User: What is the starting design, and how does it sit on its target?

Model: It is a nanobody, numbered sequentially along its chain, and the target is an HTH HARE-type domain-containing protein from Eubacteriales.

Target: MSEFDQFLDIQREIAEATLKIIDKYKGEEAPKKQRTYKLNLVEDILRSAGKPLHISEIIEIAERRFNVTLERDSIVSALVKKVKVGQKFIRTAPNTFSLKKGDGHD

Starting nanobody: QVQLQESGGGLVQPGGSLRLSCAASGTTFSDNFTGWYRQAPGKERELVASINLDGVISYAESVEGRFTISRDNVKNTLYLQMNSLKPEDTAMYYCRDYSETSWGQGTQVTVSS

Predicted complex (target, then binder):
């Protein structure tokens, strides 16, 4: 398989993910979310830590504790989106995240 | 709709054993990232054991060698075999399905002399 074919395969995957998001917003019945586990995992990692973690620490814990590989750019993009809409996560420093539960009392 | 029902908790002496079960309806565990969490009074909910999407099993360091997670795909049931129980294992134990945001109601495990 050529490098160009591999590039096209990746672009197809991105496009399919985008179409699923569009379908959700167009009022179609939302399918069961079968691949949102990565953000749920990050939430659980942060909850167990009870403190802000740098993205490198989150990725290391995901591999060590769960044998899950989180791709850095993908997961950072997803977290930043949640932070911007005020859902579940806050950014406390560059590439450093915690749960939105107040001032870290938990 | 997805429903998770934990059972098998109870009161046990230190060194004892319990087997927790989590029956699922509305989902099939064989396709899911699943696991067990526990929450002691006044503490955060913490990972005990998990089976990821590739079927790889992972344990918290505090339970490694004492607990065994397994899954019966025919019965659609997740298990946690807990051996050599210690007082610090006392907690409410929860079944988790990572493809959903839902939690079960939990089953209480109490280890006391």
């Amino acid at each position: 398989m050529s490098e160009f074919d591999q590039f096209l395969d990746i672009q197809r995957e991105i496009a399919e993910a985008t179409l699923k998001i569009i379908d959700k917003y167009k009022g179609e019945e939302a399918p069961k979310k079968q691949r949102t586990y990565k953000l749920n995992l990050v939430e659980d990692i942060l909850r167990s830590a009870g403190k802000p973690l740098h993205i490198s620490e989150i990725i290391e814990i995901a591999e060590r504790r769960f044998n899950v590989t989180l791709e850095r750019d993908s997961i950072v993009s997803a977290l930043v989106k949640k932070v911007k809409v005020g859902q579940k996560f806050i950014r406390t420093a560059p590439n450093t995240f915690s749960l939105k539960k107040g001032d870290g009392h938990d | 709709q997805v429903q998770l029902q934990e059972s098998g908790g109870g009161l046990v002496q230190p060194g004892g054993s319990l087997r927790l079960s989590c029956a699922a309806s509305g989902t099939t565990f064989s396709d899911n990232f699943t696991g067990w969490y526990r929450q002691a009074p006044g503490k955060e909910r913490e990972l005990v054991a998990s089976i990821n999407l590739d079927g790889v099993i992972s344990y918290a360091e505090s339970v490694e060698g004492r607990f065994t997670i397994s899954r019966d795909n025919v019965k659609n049931t997740l298990y946690l075999q807990m051996n050599s129980l210690k007082p610090e294992d006392t907690a409410m134990y929860y079944c988790r399905d990572y493809s959903e945001t839902s939690w079960g109601q939990g089953t209480q495990v109490t280890v006391s002399s």

All structures and effects here come from comparing computed predictions, not from measurements. The starting design has no reliable placement on the target. Each design swaps binder residues in the template, meaning the best design so far.

User: Does p.Leu53Trp + p.Ser99Trp improve recognition of the target?

Model: No, predicted recognition worsens. With bulky tryptophans in CDR2 and CDR3 the binder still finds no dependable placement, so contacts cannot explain the decline.

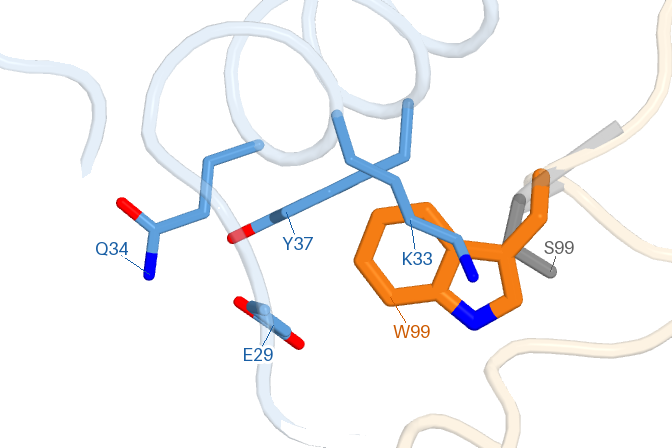
Close-up of p.Ser99Trp near target Lys33, Gln34 and Tyr37, with the old binder laid onto the new pose (old side chain gray, new orange, target blue). Here and below, any dashes link polar atoms that lie close in one sampled model; a bond that most other predictions lack is treated as absent in the text.

User: Is complex formation favoured or disfavoured by p.Phe33Leu + p.Ser99Asn?

Model: Favoured, in the model, and this becomes the template. A defined pose appears, with Leu33 in CDR1 nestled against target Tyr37, Leu41, Phe66 and Val68, while Asn99 only grazes the target. Leucine may fit this hydrophobic patch better than phenylalanine, though neither swap is seen alone.

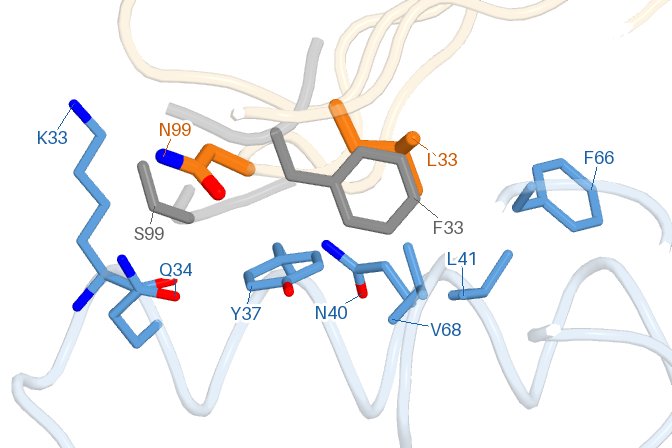
Close-up of p.Phe33Leu + p.Ser99Asn with target Tyr37, Asn40, Leu41, Phe66 and Val68.

User: What does p.Asn32Thr + p.Tyr59Arg do to binding?

Model: Nothing appreciable is predicted, so the template stays. Position 32 trades a faint touch on target Lys33 for one on Tyr37, and position 59 loses its brush with target Arg65. Both seem peripheral.

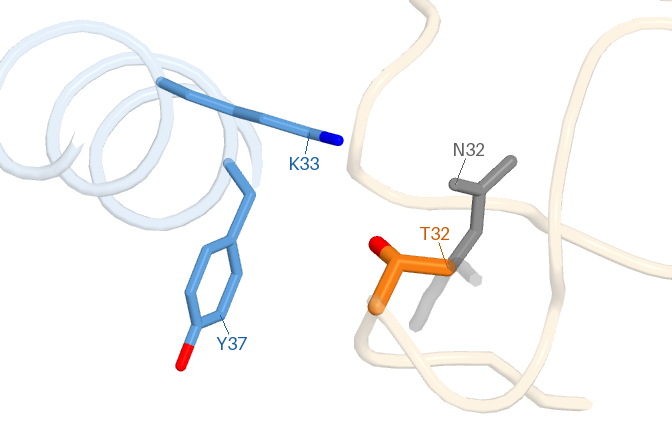
Close-up of p.Asn32Thr with target Lys33 and Tyr37.

User: Does p.Ser58Phe + p.Glu100Gln leave affinity intact?

Model: Predicted affinity actually rises sharply, giving a new template. In CDR2, Ser58 hydrogen-bonded to the backbone of target Arg65; Phe58 instead lies against that arginine, a good partner for an aromatic ring. Gln100 keeps the backbone bond to target Asn40 while shedding a negative charge. Binder Ser50 also gains contact with target Phe66, and binder Tyr98 a hydrogen bond to target Asp44.

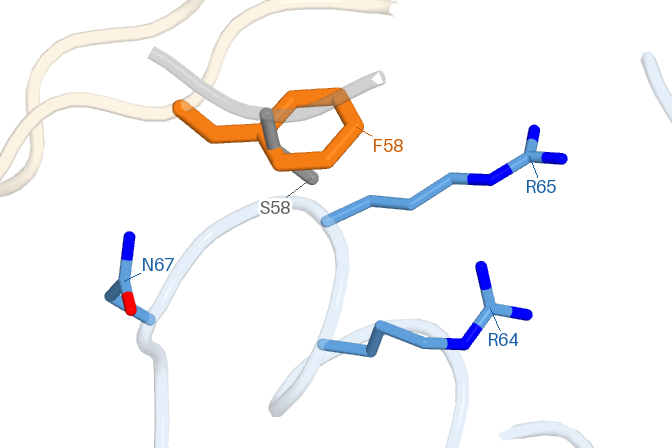
Close-up of p.Ser58Phe with target Arg64, Arg65 and Asn67.

User: Does p.Asn52Thr + p.Phe58Gln bind less well than the template?

Model: Yes, far less well by prediction, and the pose becomes uncertain. In the template, Asn52 of CDR2 rests against target Asn67 and hydrogen-bonds to its backbone. Shorter, branched threonine may not reach, and the ring at 58 disappears too.

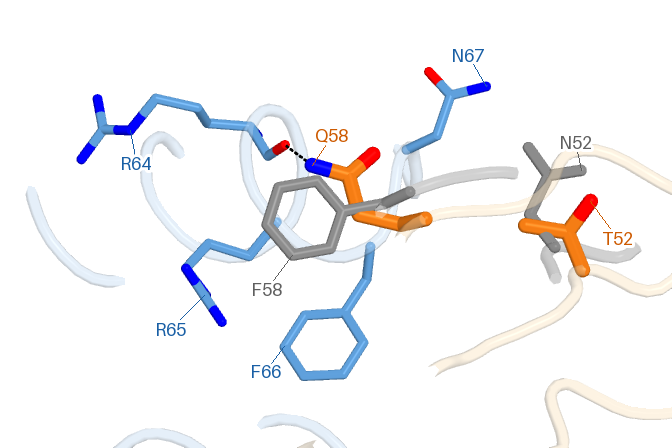
Close-up of p.Asn52Thr + p.Phe58Gln with target Arg65, Phe66 and Asn67.

User: Does p.Gly26Tyr + p.Leu33Pro improve recognition?

Model: No, modelled recognition worsens greatly, leaving no trustworthy pose. Gly26 had no stable contact, so suspicion falls on Pro33, which removes leucine from the hydrophobic patch and constrains the backbone.

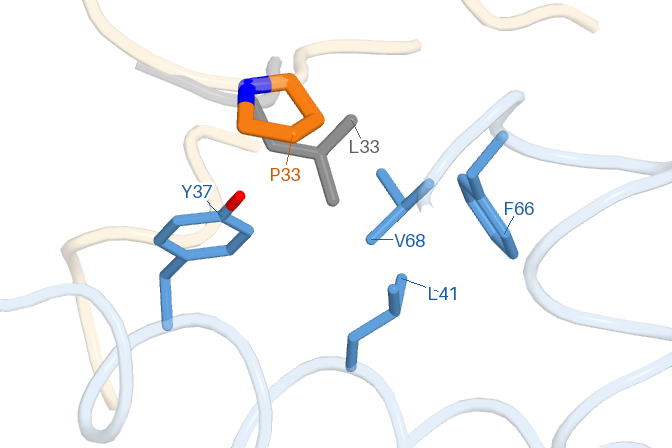
Close-up of p.Leu33Pro with target Tyr37, Leu41, Phe66 and Val68.

User: Does p.Thr28Asn + p.Phe58Asn favour or disfavour the complex?

Model: It is predicted to disfavour it. Position 28 stays off the interface. Asn58 still meets target Arg65 and adds a hydrogen bond to the Arg64 backbone, but binder Ser50 loses target Phe66. The bond apparently cannot replace the ring.

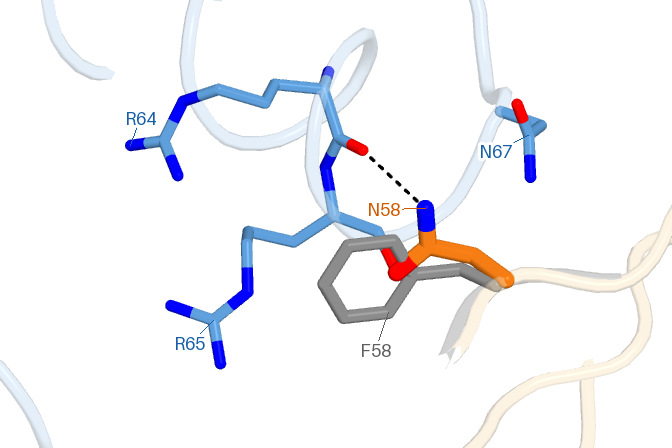
Close-up of p.Phe58Asn with target Arg64, Arg65 and Asn67.

User: Sum up the effect of p.Leu33Tyr + p.Asn52Gln.

Model: Decline, a steep one in the prediction, with no settled pose. Tyrosine may be too large for leucine's place, and glutamine too long for the bond to target Asn67. Either could be responsible.

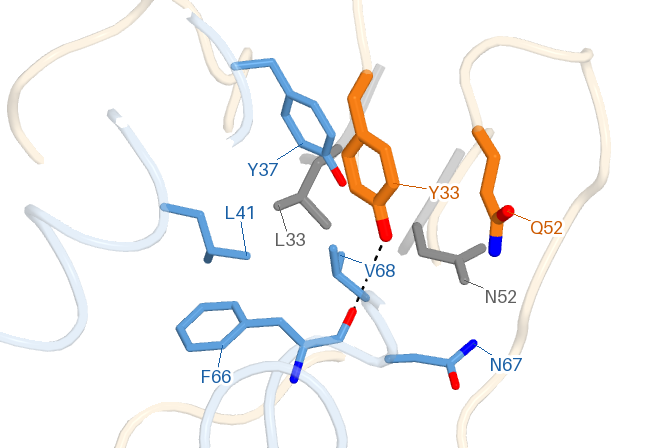
Close-up of p.Leu33Tyr + p.Asn52Gln with target Tyr37, Leu41, Phe66, Asn67 and Val68.

User: Does affinity stay intact with p.Asn52Tyr + p.Asn99Glu?

Model: No, computed affinity drops sharply and the placement is again unreliable. Asn99 made only glancing contacts, so losing Asn52's small amide beside target Asn67 is the likelier cause, though the new charge may contribute.

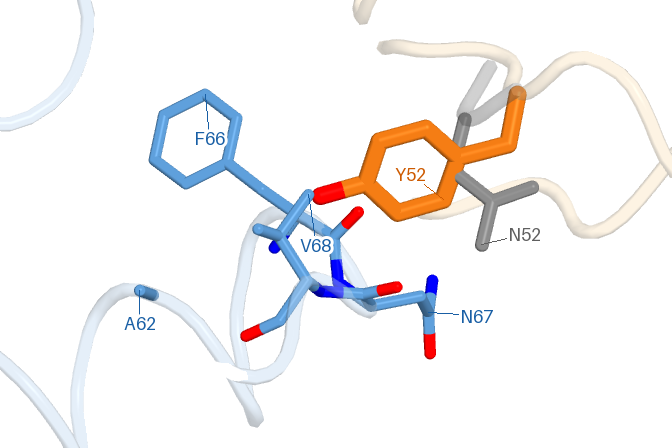
Close-up of p.Asn52Tyr near target Phe66, Asn67 and Val68, with the variant laid onto the earlier design's pose.

User: Does p.Val56Tyr + p.Arg96Tyr bind less well than the template?

Model: Yes, much less well in the model. Val56 touched target Asn67; Tyr56 also reaches Phe66 and the Arg64 backbone. But Tyr96 in CDR3 cannot keep arginine's salt bridge to target Asp44. The binder shifts, and its Leu33 leaves target Leu41 and Val68, losses that seem to outweigh the gains.

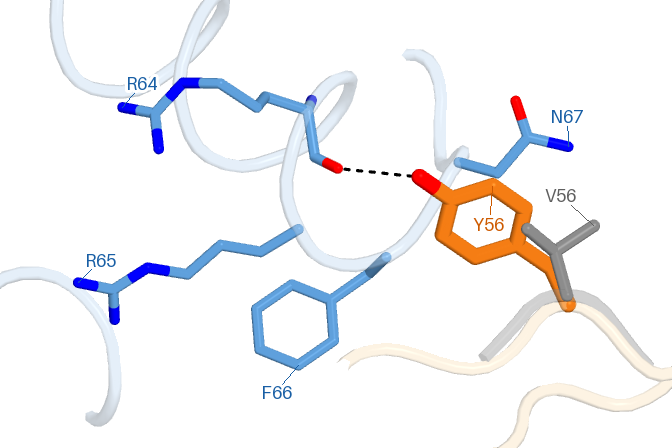
Close-up of p.Val56Tyr with target Arg64, Phe66 and Asn67, the old binder laid onto the new pose.

User: Is recognition improved by p.Leu53Pro + p.Ile57Pro?

Model: No, it is predicted to worsen. Position 53 loses its hydrophobic contact with target Tyr37, while 57 still just skims target Asn67. Binder Tyr98 also loses its hydrogen bond to target Asp44, perhaps because the prolines reshape CDR2 and unsettle the fit.

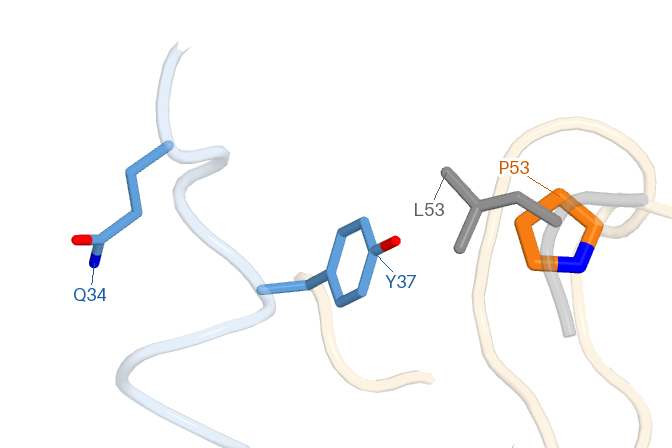
Close-up of p.Leu53Pro with target Gln34 and Tyr37.

User: Is complex formation favoured or disfavoured by p.Phe58Ser + p.Gln100Asp?

Model: Disfavoured, by prediction. Ser58 regains its bond to the target Arg65 backbone, but, as with Asn58, binder Ser50 parts from target Phe66. That again suggests a ring suits 58, although Asp100 also loses the backbone bond to target Asn40.

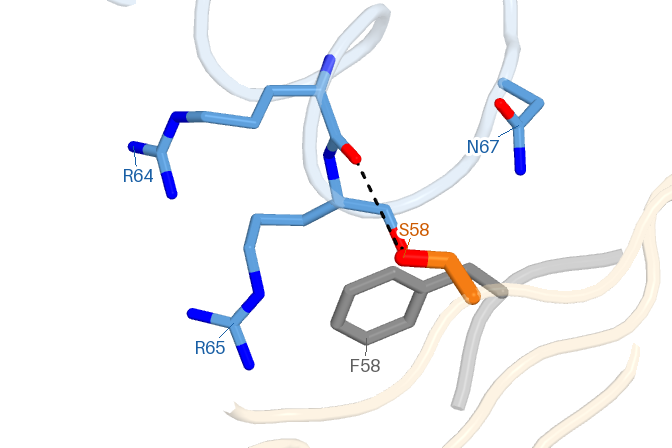
Close-up of p.Phe58Ser with target Arg64, Arg65 and Asn67.

User: What follows from p.Val56Lys + p.Thr101Asn?

Model: Improvement, as modelled, and this is the new template. Lys56 keeps valine's contact with target Asn67. Asn101 in CDR3 settles against target Asn40, which threonine only brushed, and binder Asn99 now leans on target Tyr37. A snugger CDR3 may explain the gain.

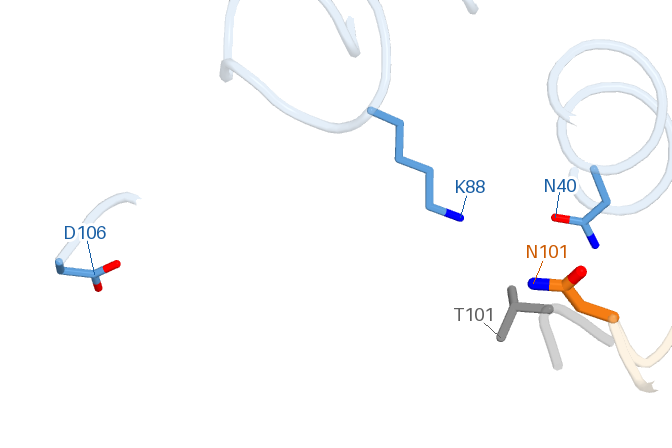
Close-up of p.Thr101Asn with target Asn40 and Lys88.

User: Does p.Arg96Gln + p.Asn101Tyr leave affinity intact?

Model: No, predicted affinity drops. Tyr101 extends beyond target Asn40 to Glu43 and Asp44 and hydrogen-bonds to Arg47. Neutral Gln96, however, loses the salt bridge to target Asp44, which probably costs more than the tyrosine adds.

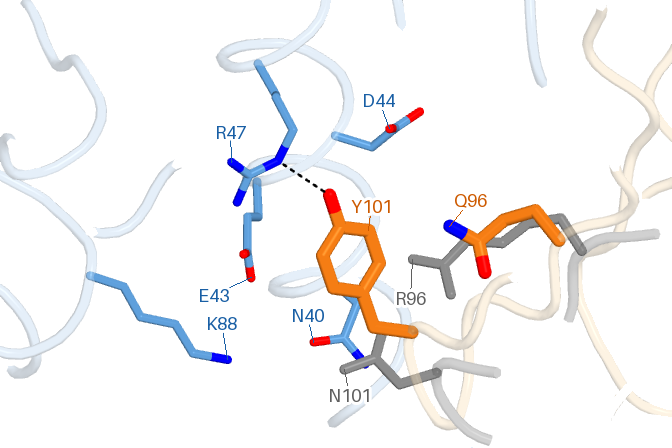
Close-up of p.Arg96Gln + p.Asn101Tyr with target Asn40, Glu43, Asp44 and Arg47.

User: Does p.Asp31Asn + p.Ile57Thr bind less well than the template?

Model: No, it is predicted to bind better and becomes the template. Position 31 makes no lasting contact either way. Thr57 forms a backbone hydrogen bond to target Asn67, which isoleucine merely skimmed. That bond also appeared with p.Asn32Thr + p.Tyr59Arg without a net gain, so it may not be the whole explanation.

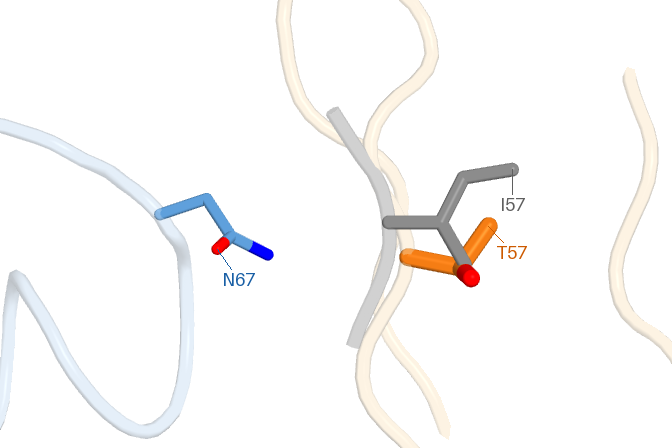
Close-up of p.Ile57Thr with target Asn67.

User: Does p.Leu33Gln + p.Asn99Tyr improve recognition?

Model: No, computed recognition worsens greatly. Gln33 keeps target Tyr37 and Phe66 but loses Leu41 and Val68, plausibly because a polar amide suits those greasy side chains poorly. Tyr99 meets target Tyr37 as asparagine did, while binder Leu53 loses it.

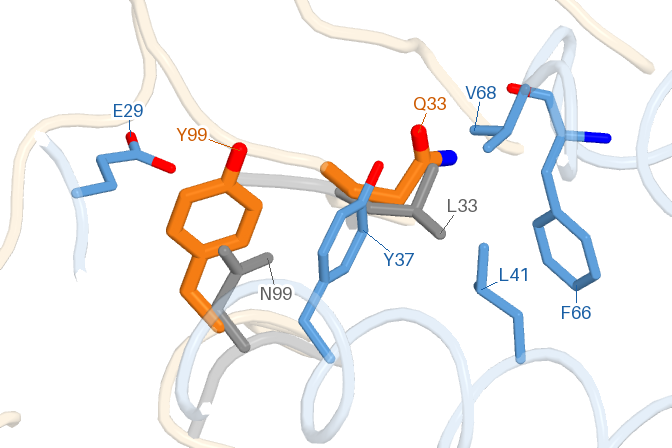
Close-up of p.Leu33Gln + p.Asn99Tyr with target Tyr37, Leu41, Phe66 and Val68.

User: Does p.Leu33Val + p.Arg96Ser favour or disfavour the complex?

Model: It strongly disfavours it in the model, and the binder moves. Val33 is hydrophobic but apparently too short, missing target Leu41 and Val68, and Ser96 forfeits the salt bridge. The binder's own Tyr37 hydrogen-bonds to target Asp44, as after the other Arg96 swaps, without rescuing the design.

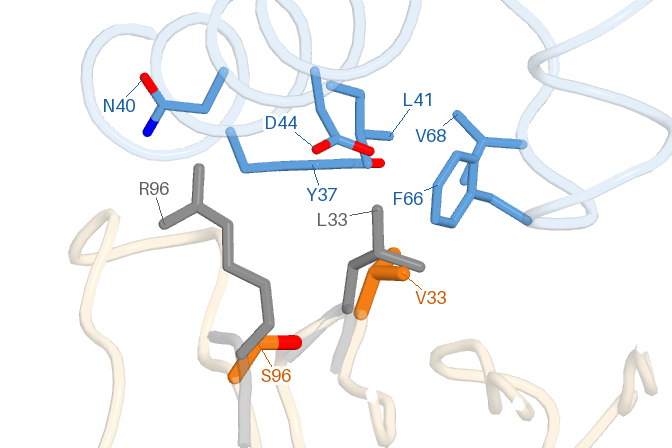
Close-up of p.Leu33Val + p.Arg96Ser with target Tyr37, Leu41, Asp44, Phe66 and Val68.

User: Sum up the effect of p.Lys56Phe + p.Tyr98Asn.

Model: Decline, predicted to be large. Tyr98 in CDR3 lay across target Asn40, Leu41, Asp44 and Phe66 and hydrogen-bonded to Asp44; Asn98 manages only bonds involving backbone, to target Tyr37 and Asn40. Phe56 spreads from target Asn67 onto Arg65 and Phe66, but the pose shifts and binder Leu47 and Ser50 lose their hold there. Both swaps may contribute.

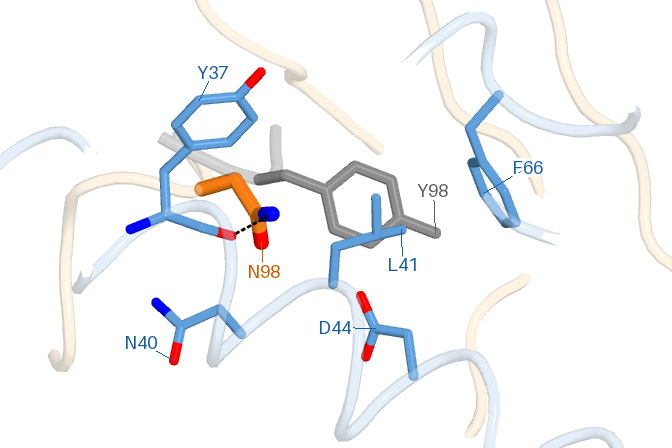
Close-up of p.Tyr98Asn with target Tyr37, Asn40, Leu41, Asp44 and Phe66.

User: Which design is best overall?

Model: The one carrying p.Asp31Asn + p.Phe33Leu + p.Val56Lys + p.Ile57Thr + p.Ser58Phe + p.Ser99Asn + p.Glu100Gln + p.Thr101Asn. It is predicted to bind far better than the start, with a well-defined interface.

Final nanobody: QVQLQESGGGLVQPGGSLRLSCAASGTTFSNNLTGWYRQAPGKERELVASINLDGKTFYAESVEGRFTISRDNVKNTLYLQMNSLKPEDTAMYYCRDYNQNSWGQGTQVTVSS

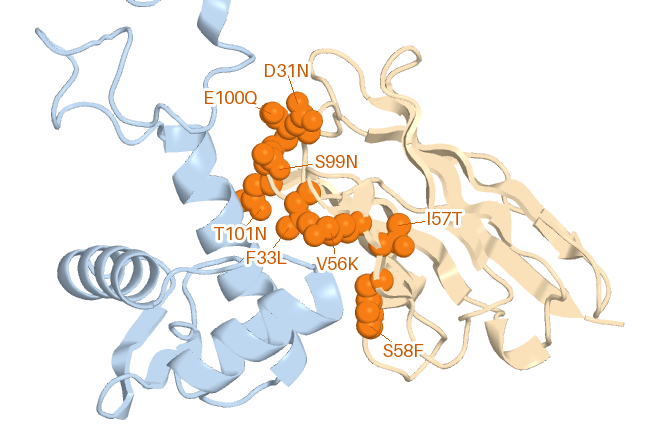
The whole final complex, with the target pale blue, the binder pale orange and side chains that differ from the start as orange spheres.

User: What does this target want from a binder?

Model: Because swaps came in pairs, individual roles are inferred. The predictions favour covering the target's hydrophobic patch of Tyr37, Leu41, Phe66 and Val68 with leucine at binder position 33, flanked by Leu53 and Tyr98. Target Asp44 wants a positive partner, binder Arg96, plus a hydrogen bond from Tyr98.

Along target Arg65 to Asn67, they favour an aromatic ring at binder 58, a small amide at 52 and backbone bonding from Thr57, supported by Leu47, Ser50 and Lys56. Binder Asn99 and Asn101 fit against target Tyr37 and Asn40, respectively.

They argue against smaller, polar or aromatic residues at binder 33, replacing Asn52, Arg96 or Tyr98, prolines in the contact loops, and aromatics at 56, which accompanied a shifted pose both times. Extra contacts at the rim do not appear to repay losses at the centre.